# Exploring a minibinder against adenylate kinase

The surface we are looking at is an exposed β-strand edge, with helices on either side and a few loops nearby. It belongs to adenylate kinase from Alphaproteobacteria, and covering it is a minibinder of 65 residues.

Here is the target: MTLITLFGRPGAGKSTVGDLLAERHGFVHLALGKMLKDPAVLGEIGIDPDEMRAAIASGRTVTSERLYPWLNERLRAMPDIVVDGYPRGSNSAGPFAALVDSLPGRRAVVALHLDSPTDVTHPRLAKRGRADDDERIASRDDEFERVQLPLLQSLPLRTQLITVDASDITDTVIADVERALNSVGAMPRR

And here is the starting binder: RIPVYVVWPRSARRELRRLVREQGASREELEAFLERLLGRLSSPRMRKLVREHRDQNVENLREQA

In silico complex, binder last:
Amino acid sequence: MTLITLFGRPGAGKSTVGDLLAERHGFVHLALGKMLKDPAVLGEIGIDPDEMRAAIASGRTVTSERLYPWLNERLRAMPDIVVDGYPRGSNSAGPFAALVDSLPGRRAVVALHLDSPTDVTHPRLAKRGRADDDERIASRDDEFERVQLPLLQSLPLRTQLITVDASDITDTVIADVERALNSVGAMPRR
Amino acid sequence: RIPVYVVWPRSARRELRRLVREQGASREELEAFLERLLGRLSSPRMRKLVREHRDQNVENLREQA
């Protein structure tokens, strides 16, 4: 049983890799940002949809008081999971450590870092999303470097960090991910 | 520190296989090869993290050959 948390700058291919792991190896792929757009999910957490809309409109981060206990309960119930967007901010590091501490010792915990430079990711973002301007792209890359990358150094000691070159084509990247997961004994059995 | 496992690009793994299989690369040669590979990592923070776990990553290089 394996818990994977995805790391990578915008455009690194986290969603694609998560989907492929789900399709090929039976992981449940959980994208937190996508879940928080679903009113039914907000209802389960007890977050007011109007408050969520106001936070998104103003660029505020959703507070963690109800979210992380709810999320951790769901993650504990799943045998093989790939989570995208958790941990992300420094306020999520504590809740993530609490999740990992609550898991049976035999459960593999992996931080999968898709390493890709901006000269690769920026063209990918331009082709996919035309909503972002250069300032938003630079701001997201800065957040990744200043907030998300440091989280790799504060993950629970039980965590295996895997870094994969994600600048290549998808078939190469997923093959390297699969090789790494097998090498550390974190691949689910079928 | 948490264990670090880096999967290097295919071109780097090809060169590594040549270094290890054909010439029986010494520890010093593998350390030098690892140091050259650090330039492929996209951030200084990742380069520092891999250097902090150099012994493990040298051993991981042999495994990827």

Every structure and outcome we discuss is a model's prediction, plausible but not verified by experiment.

The binder lays its N-terminal stretch along the target's strand, making backbone hydrogen bonds to Gln160, Leu161 and Thr163. On one side, it meets the target helix carrying Asp176, Ala180 and Ser183. On the other, its third helix and the preceding loop reach the target's His113, Asp115, Leu149 and Gln153. We make each design from the best so far, the incumbent, and compare the two.

## 1. Met46 to Arg

Following the mutation of Met46 to Arg, the target is predicted to be bound far worse than by the incumbent. Met46, in the binder's third helix, rests against the target's His113, Leu149 and Thr163. With arginine, the binder cannot be placed reliably, so we have no new contacts to inspect. Presumably a charge is costly in this partly hydrophobic site. We keep the starting binder.

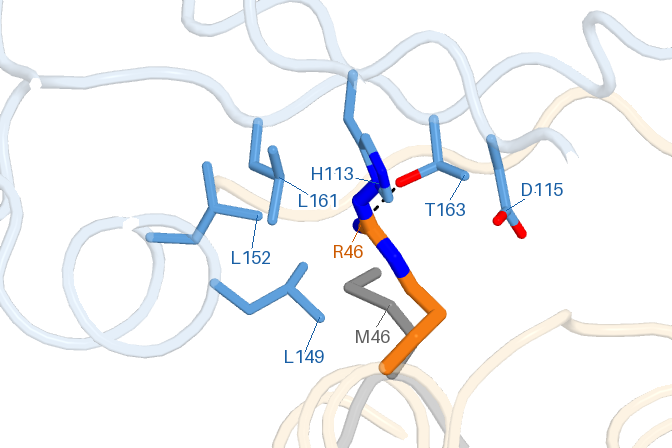
Met46 to Arg, with the old side chain in gray, the new one in orange, and target residues including His113, Leu149 and Thr163 in blue. Here and below, any dashes link polar atoms that lie close in one sampled model; the text goes by what most predictions agree on, which may be fewer bonds.

## 2. Ser42 to Leu

Consider Ser42 to Leu. Relative to the incumbent, predicted affinity is neither raised nor lowered. This loop serine hydrogen-bonds to the target's Asp115 through backbone and side chain, and touches its Pro117. Leucine only grazes Asp115, while the binder's Pro3 gains contact with the target's Gln160. The serine's bonds appear dispensable, but the incumbent stays.

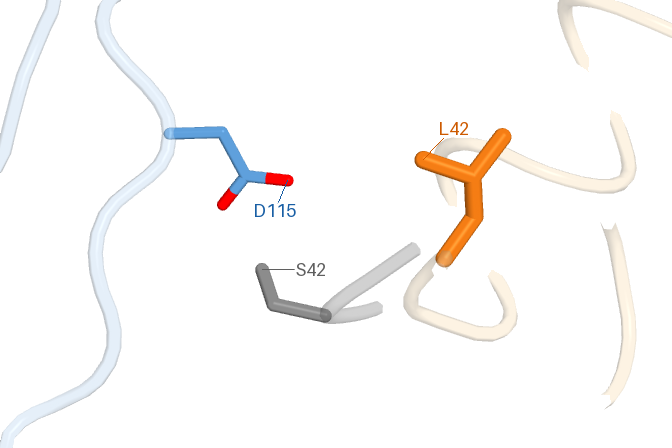
Ser42 to Leu beside the target's Asp115, with the old binder laid onto the new pose.

## 3. Tyr5 to Val

As a result of changing Tyr5 to Val, computed affinity holds. From the binder's strand, tyrosine reaches the target's Ala180, Ser183 and Val184, hydrogen-bonding to Ser183. Valine gives all that up but keeps the backbone pairing with the target's Leu161 and Thr163. Perhaps that pairing matters more than the ring. We keep tyrosine.

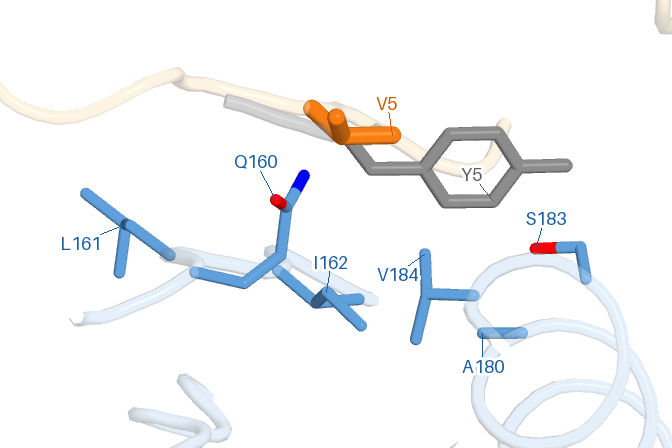
Tyr5 to Val, with target residues including Leu161, Ala180, Ser183 and Val184.

## 4. Glu52 to Lys

Binding after the mutation of Glu52 to Lys is modelled as on par with the incumbent's. The glutamate, in the third helix, just brushes the target's Gln153, and lysine finds no lasting partner. A charge reversal this peripheral probably goes unnoticed, and we do not adopt it.

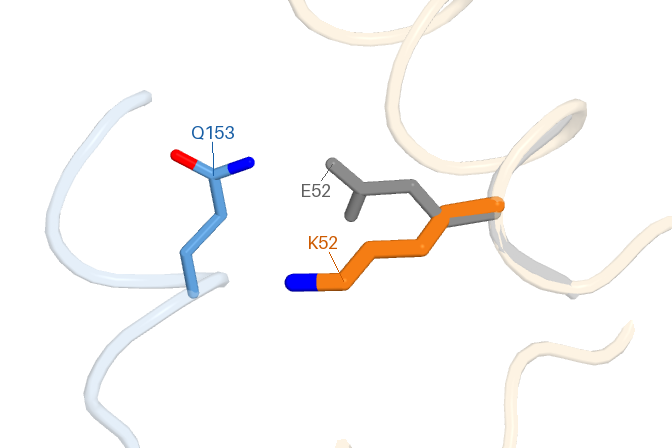
Glu52 to Lys near the target's Gln153.

## 5. Arg1 to Val

With Arg1 changed to Val, we expect the target to be bound as well as by the incumbent. At the binder's N-terminus, both residues make only glancing contact with the target's Leu157. A short hydrophobic side chain apparently finds no more to hold than the long, charged one. Arginine stays.

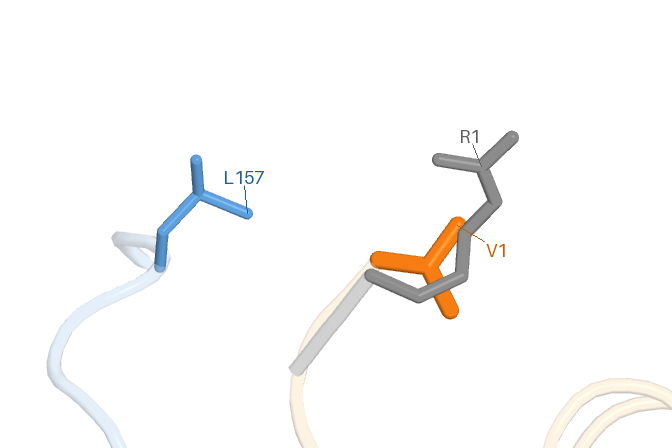
Arg1 to Val near the target's Leu157.

## 6. Arg45 to Glu

Now take Arg45 to Glu. Predicted affinity is about level with the incumbent's. Arginine, in the third helix, lies across the target's Leu149 and Pro150 and hydrogen-bonds to its Gln153, whereas glutamate hardly reaches them. Meanwhile, the binder's Pro3, Ser43 and Met46 gain contacts with the target's Gln160, Leu149 and Leu161, respectively, which may compensate. The incumbent is unchanged.

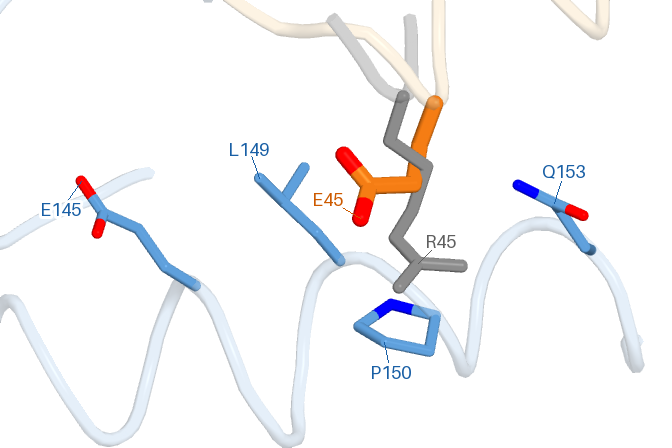
Arg45 to Glu, with the target's Glu145, Leu149, Pro150 and Gln153.

## 7. Pro3 to Gly

As a result of changing Pro3 to Gly, predicted affinity increases. We are in the loop just before the binder's strand, and both residues make the same backbone hydrogen bonds to the target's Gln160 and Leu161. So the contacts do not explain the gain. One possibility is that removing proline's ring lets the backbone settle with less strain. We carry Gly3 forward.

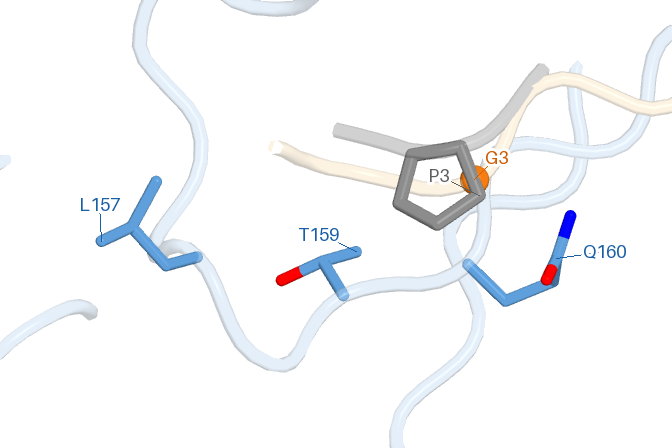
Pro3 to Gly, with the target's Leu157, Thr159 and Gln160.

## 8. Tyr5 to Phe

Modelled binding after Tyr5 to Phe matches that of our new incumbent. Without the hydroxyl, the hydrogen bond to the target's Ser183 disappears, and the ring sits against the target's Ile162 and Val184. The binder's Arg45 also stops leaning on the target's Gln153. As with valine, the backbone pairing survives, which may be enough. Tyrosine remains.

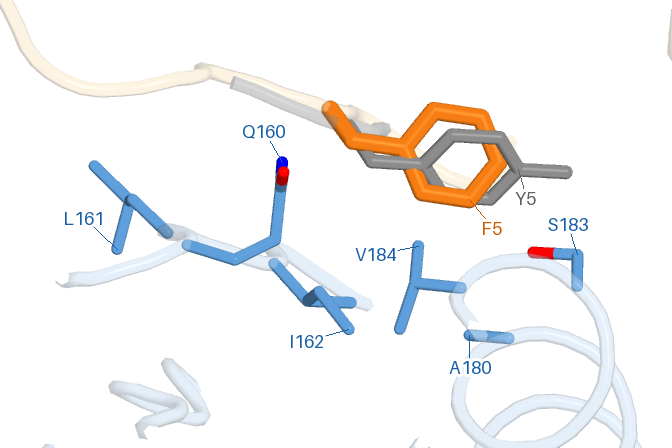
Tyr5 to Phe, with target residues including Ile162, Ser183 and Val184.

## 9. Val4 to Leu

Following Val4 to Leu, the target is predicted to be bound worse than by the incumbent. Either side chain at this strand position touches the target's Leu161. Elsewhere, though, the binder's Ile2 and Arg45 lose their packing against the target's Leu157 and Gln153, respectively. Leucine's extra bulk may nudge the binder out of place. We keep valine.

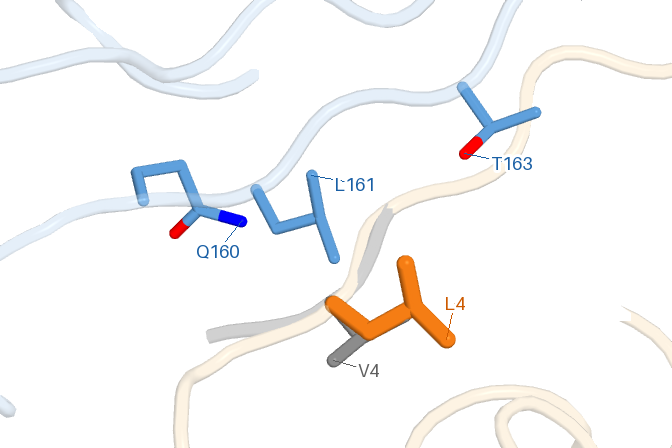
Val4 to Leu, with the target's Gln160, Leu161 and Thr163.

## 10. Met46 to Leu

Consider Met46 to Leu. Computed affinity neither rises nor falls against the incumbent. Methionine here touches the target's His113 and Thr163, and leucine keeps only Thr163. The binder's Gly3 gains a backbone bond to the target's Thr159, and its Ser43 meets the target's Leu149, while its Ser42 leaves the target's Pro117. Compared with arginine, this suggests that staying hydrophobic is what counts. Methionine stays.

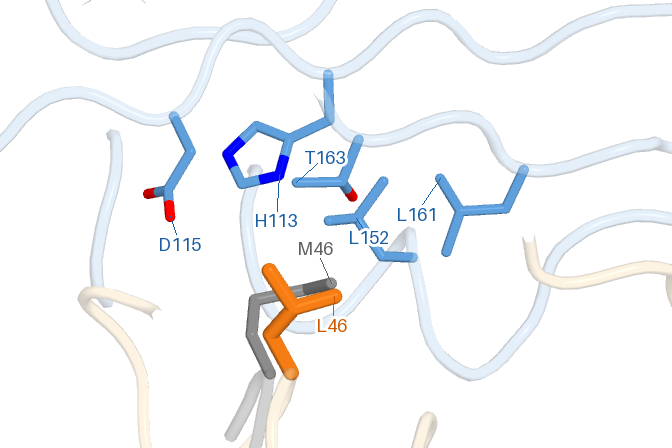
Met46 to Leu, with target residues including His113, Leu161 and Thr163.

## 11. Val7 to Ile

As a result of changing Val7 to Ile, modelled affinity decreases. Just past the binder's strand, both residues pair with the backbone of the target's Thr163 and touch its Val164, Asp176 and Ala180. The visible loss is between the binder's Tyr5 and the target's Val184. A larger β-branched side chain may fit awkwardly, though the contacts offer little explanation. The incumbent stands.

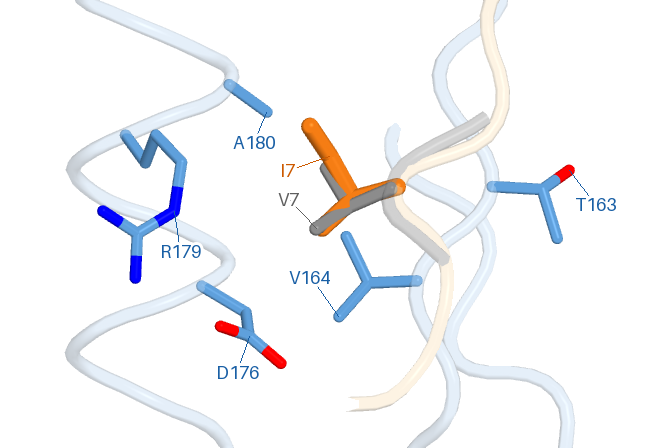
Val7 to Ile, with target residues including Val164, Asp176 and Ala180.

## 12. Tyr5 to Trp

Predicted binding after Tyr5 to Trp is on par with the incumbent's. Like phenylalanine, tryptophan gives up the target's Ala180 and Ser183, lies against its Ile162 and Val184, and preserves the strand pairing. The binder's Gly3 trades a hydrogen bond with the target's Gln160 for one with Thr159, and its Met46 leaves the target's Thr163. Position 5 seems tolerant of size, and we retain tyrosine.

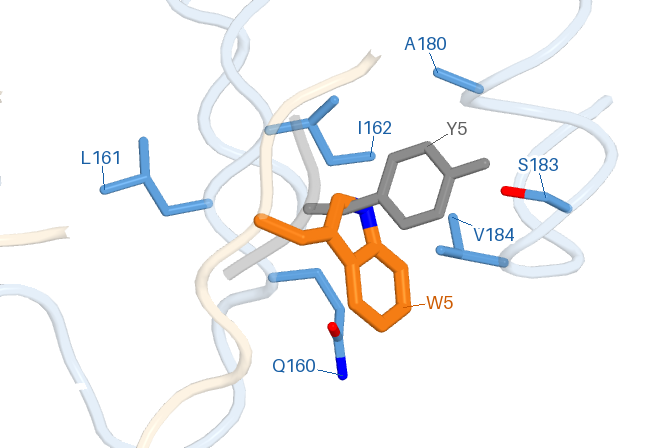
Tyr5 to Trp, with target residues including Ile162, Ala180, Ser183 and Val184.

## 13. Arg13 to Ser

Following Arg13 to Ser, we expect the target to be bound less well than by the incumbent. From the binder's first helix, arginine forms a salt bridge with the target's Asp176, despite the target's Arg179 nearby. Serine makes no stable contact. The binder's Tyr5 shifts from the target's Ala180 to Ile162, and its Arg45 and Met46 lose some packing. We can infer that the bridge outweighs the repulsion, and arginine stays.

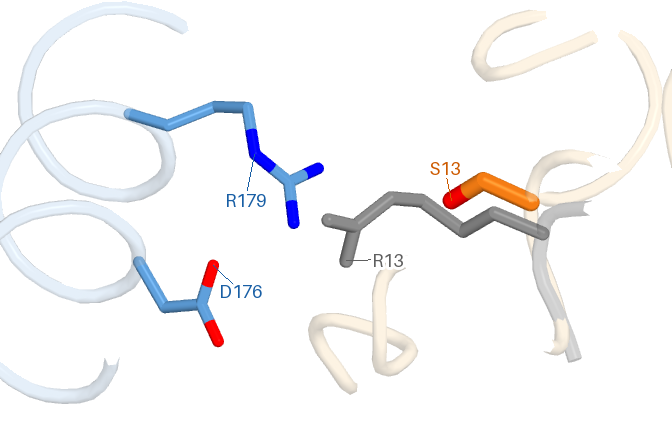
Arg13 to Ser, with the target's Asp176 and Arg179.

## 14. Arg1 to Met

Consider Arg1 to Met. Relative to the incumbent, predicted affinity is raised. Where arginine skims the target's Leu157, methionine settles against its Thr159 and Leu161. Next door, the binder's Ile2 gains backbone bonds to the target's Leu157 and Thr159, and moves its packing from Leu157 to Arg158. The binder's Ser42 loses touch with the target's Pro117.

Valine also removes the charge, without benefit, so methionine's flexible, hydrophobic reach is the likelier explanation. Met1 joins Gly3 in the incumbent.

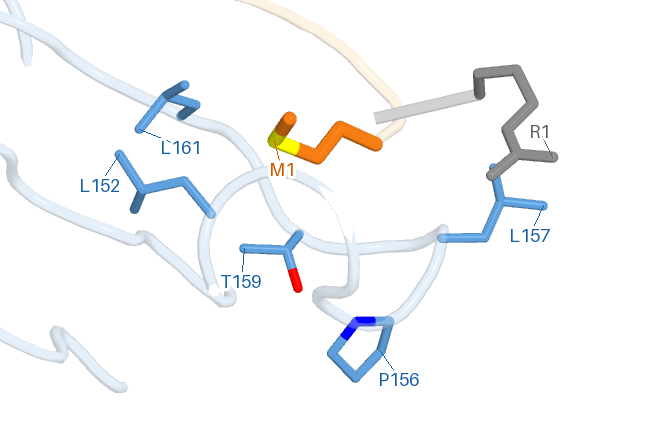
Arg1 to Met, with the old binder laid onto the new pose and target residues including Leu157, Thr159 and Leu161.

## 15. Val4 to Pro

When we change Val4 to Pro, computed affinity holds. Proline keeps valine's contact with the target's Leu161, but the neighboring backbone rearranges. The binder's Ile2 takes over Gly3's hydrogen bonds to the target's Gln160 and Leu161, releasing its own to Leu157. Proline usually disrupts strands, but it is more compact than leucine, which may help it fit here. We keep valine.

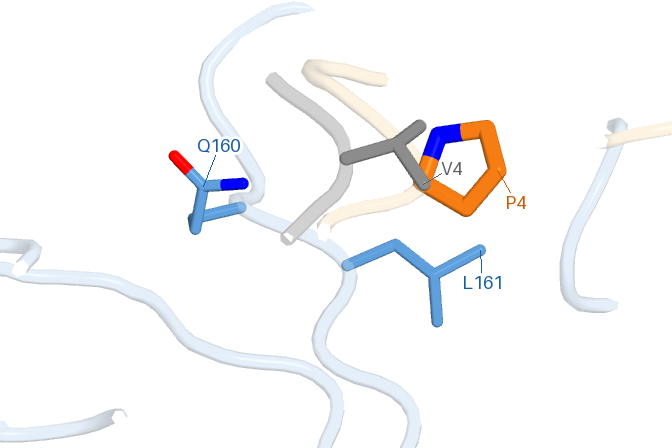
Val4 to Pro, with the target's Gln160 and Leu161.

## 16. Val7 to Met

Binding after Val7 to Met is predicted to be better than the incumbent's. Methionine keeps the backbone bond to the target's Thr163 and the contacts with its Asp176 and Ala180, but exchanges Val164 for Arg179. Elsewhere, the binder's Met46 loses contact with the target's Leu161. An unbranched chain can plausibly extend along the target helix in a way that isoleucine cannot, although we test the two in different incumbents. We carry Met7 forward.

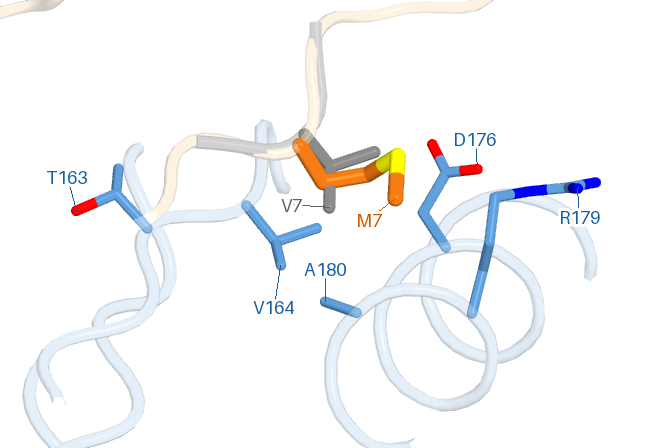
Val7 to Met, with target residues including Val164, Asp176, Arg179 and Ala180.

## 17. Ile2 to Val

Following Ile2 to Val, the target is predicted to be bound as well as by the incumbent. In the binder's N-terminal loop, both residues pair with the backbone of the target's Leu157 and Thr159 and touch its Arg158 and Gln160. Isoleucine's extra carbon seems to add little, and the incumbent stays.

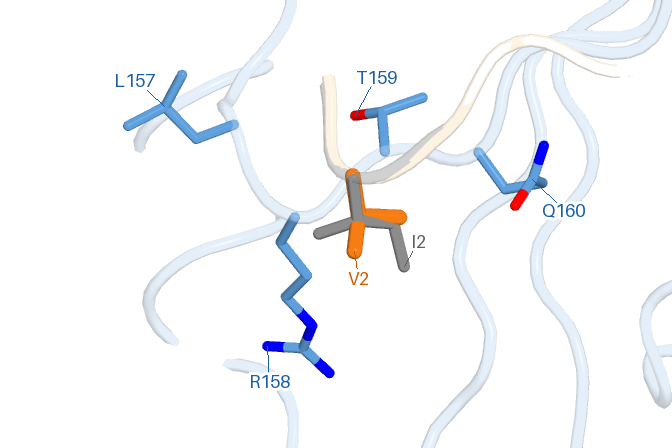
Ile2 to Val, with the target's Leu157, Arg158, Thr159 and Gln160.

## What this target wants from a binder

Our best is design 16, which combines Pro3 to Gly, Arg1 to Met and Val7 to Met. Its interface is modelled with confidence, and it is predicted to bind far better than the starting binder.

Here is its sequence: MIGVYVMWPRSARRELRRLVREQGASREELEAFLERLLGRLSSPRMRKLVREHRDQNVENLREQA

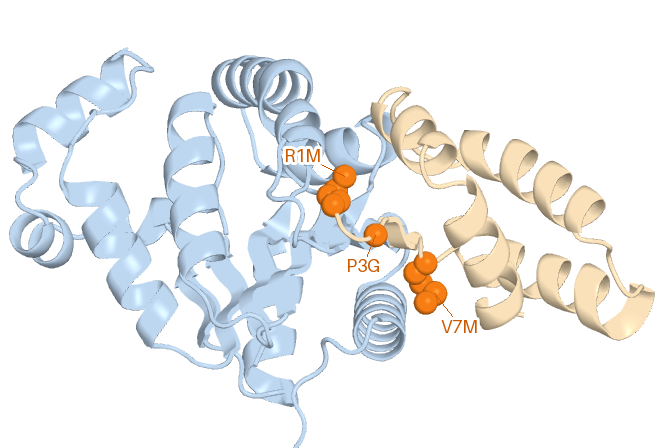
The final complex, with the target in pale blue, the binder in pale orange, and the side chains that differ from the start as orange spheres.

The predictions favor a binder whose N-terminal backbone, at positions 2, 3, 5 and 7, pairs with the target from Leu157 to Thr163. They favor long, flexible hydrophobic side chains at both ends, with Met1 against the target's Thr159 and Leu161, and Met7 against its Asp176, Arg179 and Ala180. In between, they prefer glycine over proline at position 3 and a compact residue at position 4. From the binder's helices, they favor Arg13 opposite the target's Asp176, and methionine or leucine at position 46.

There is apparent freedom at binder positions 5, 42, 45 and 52, and position 2 accepts valine. What the predictions tell us to avoid is leucine at position 4, isoleucine at position 7, losing the salt bridge at position 13 and, above all, arginine at position 46.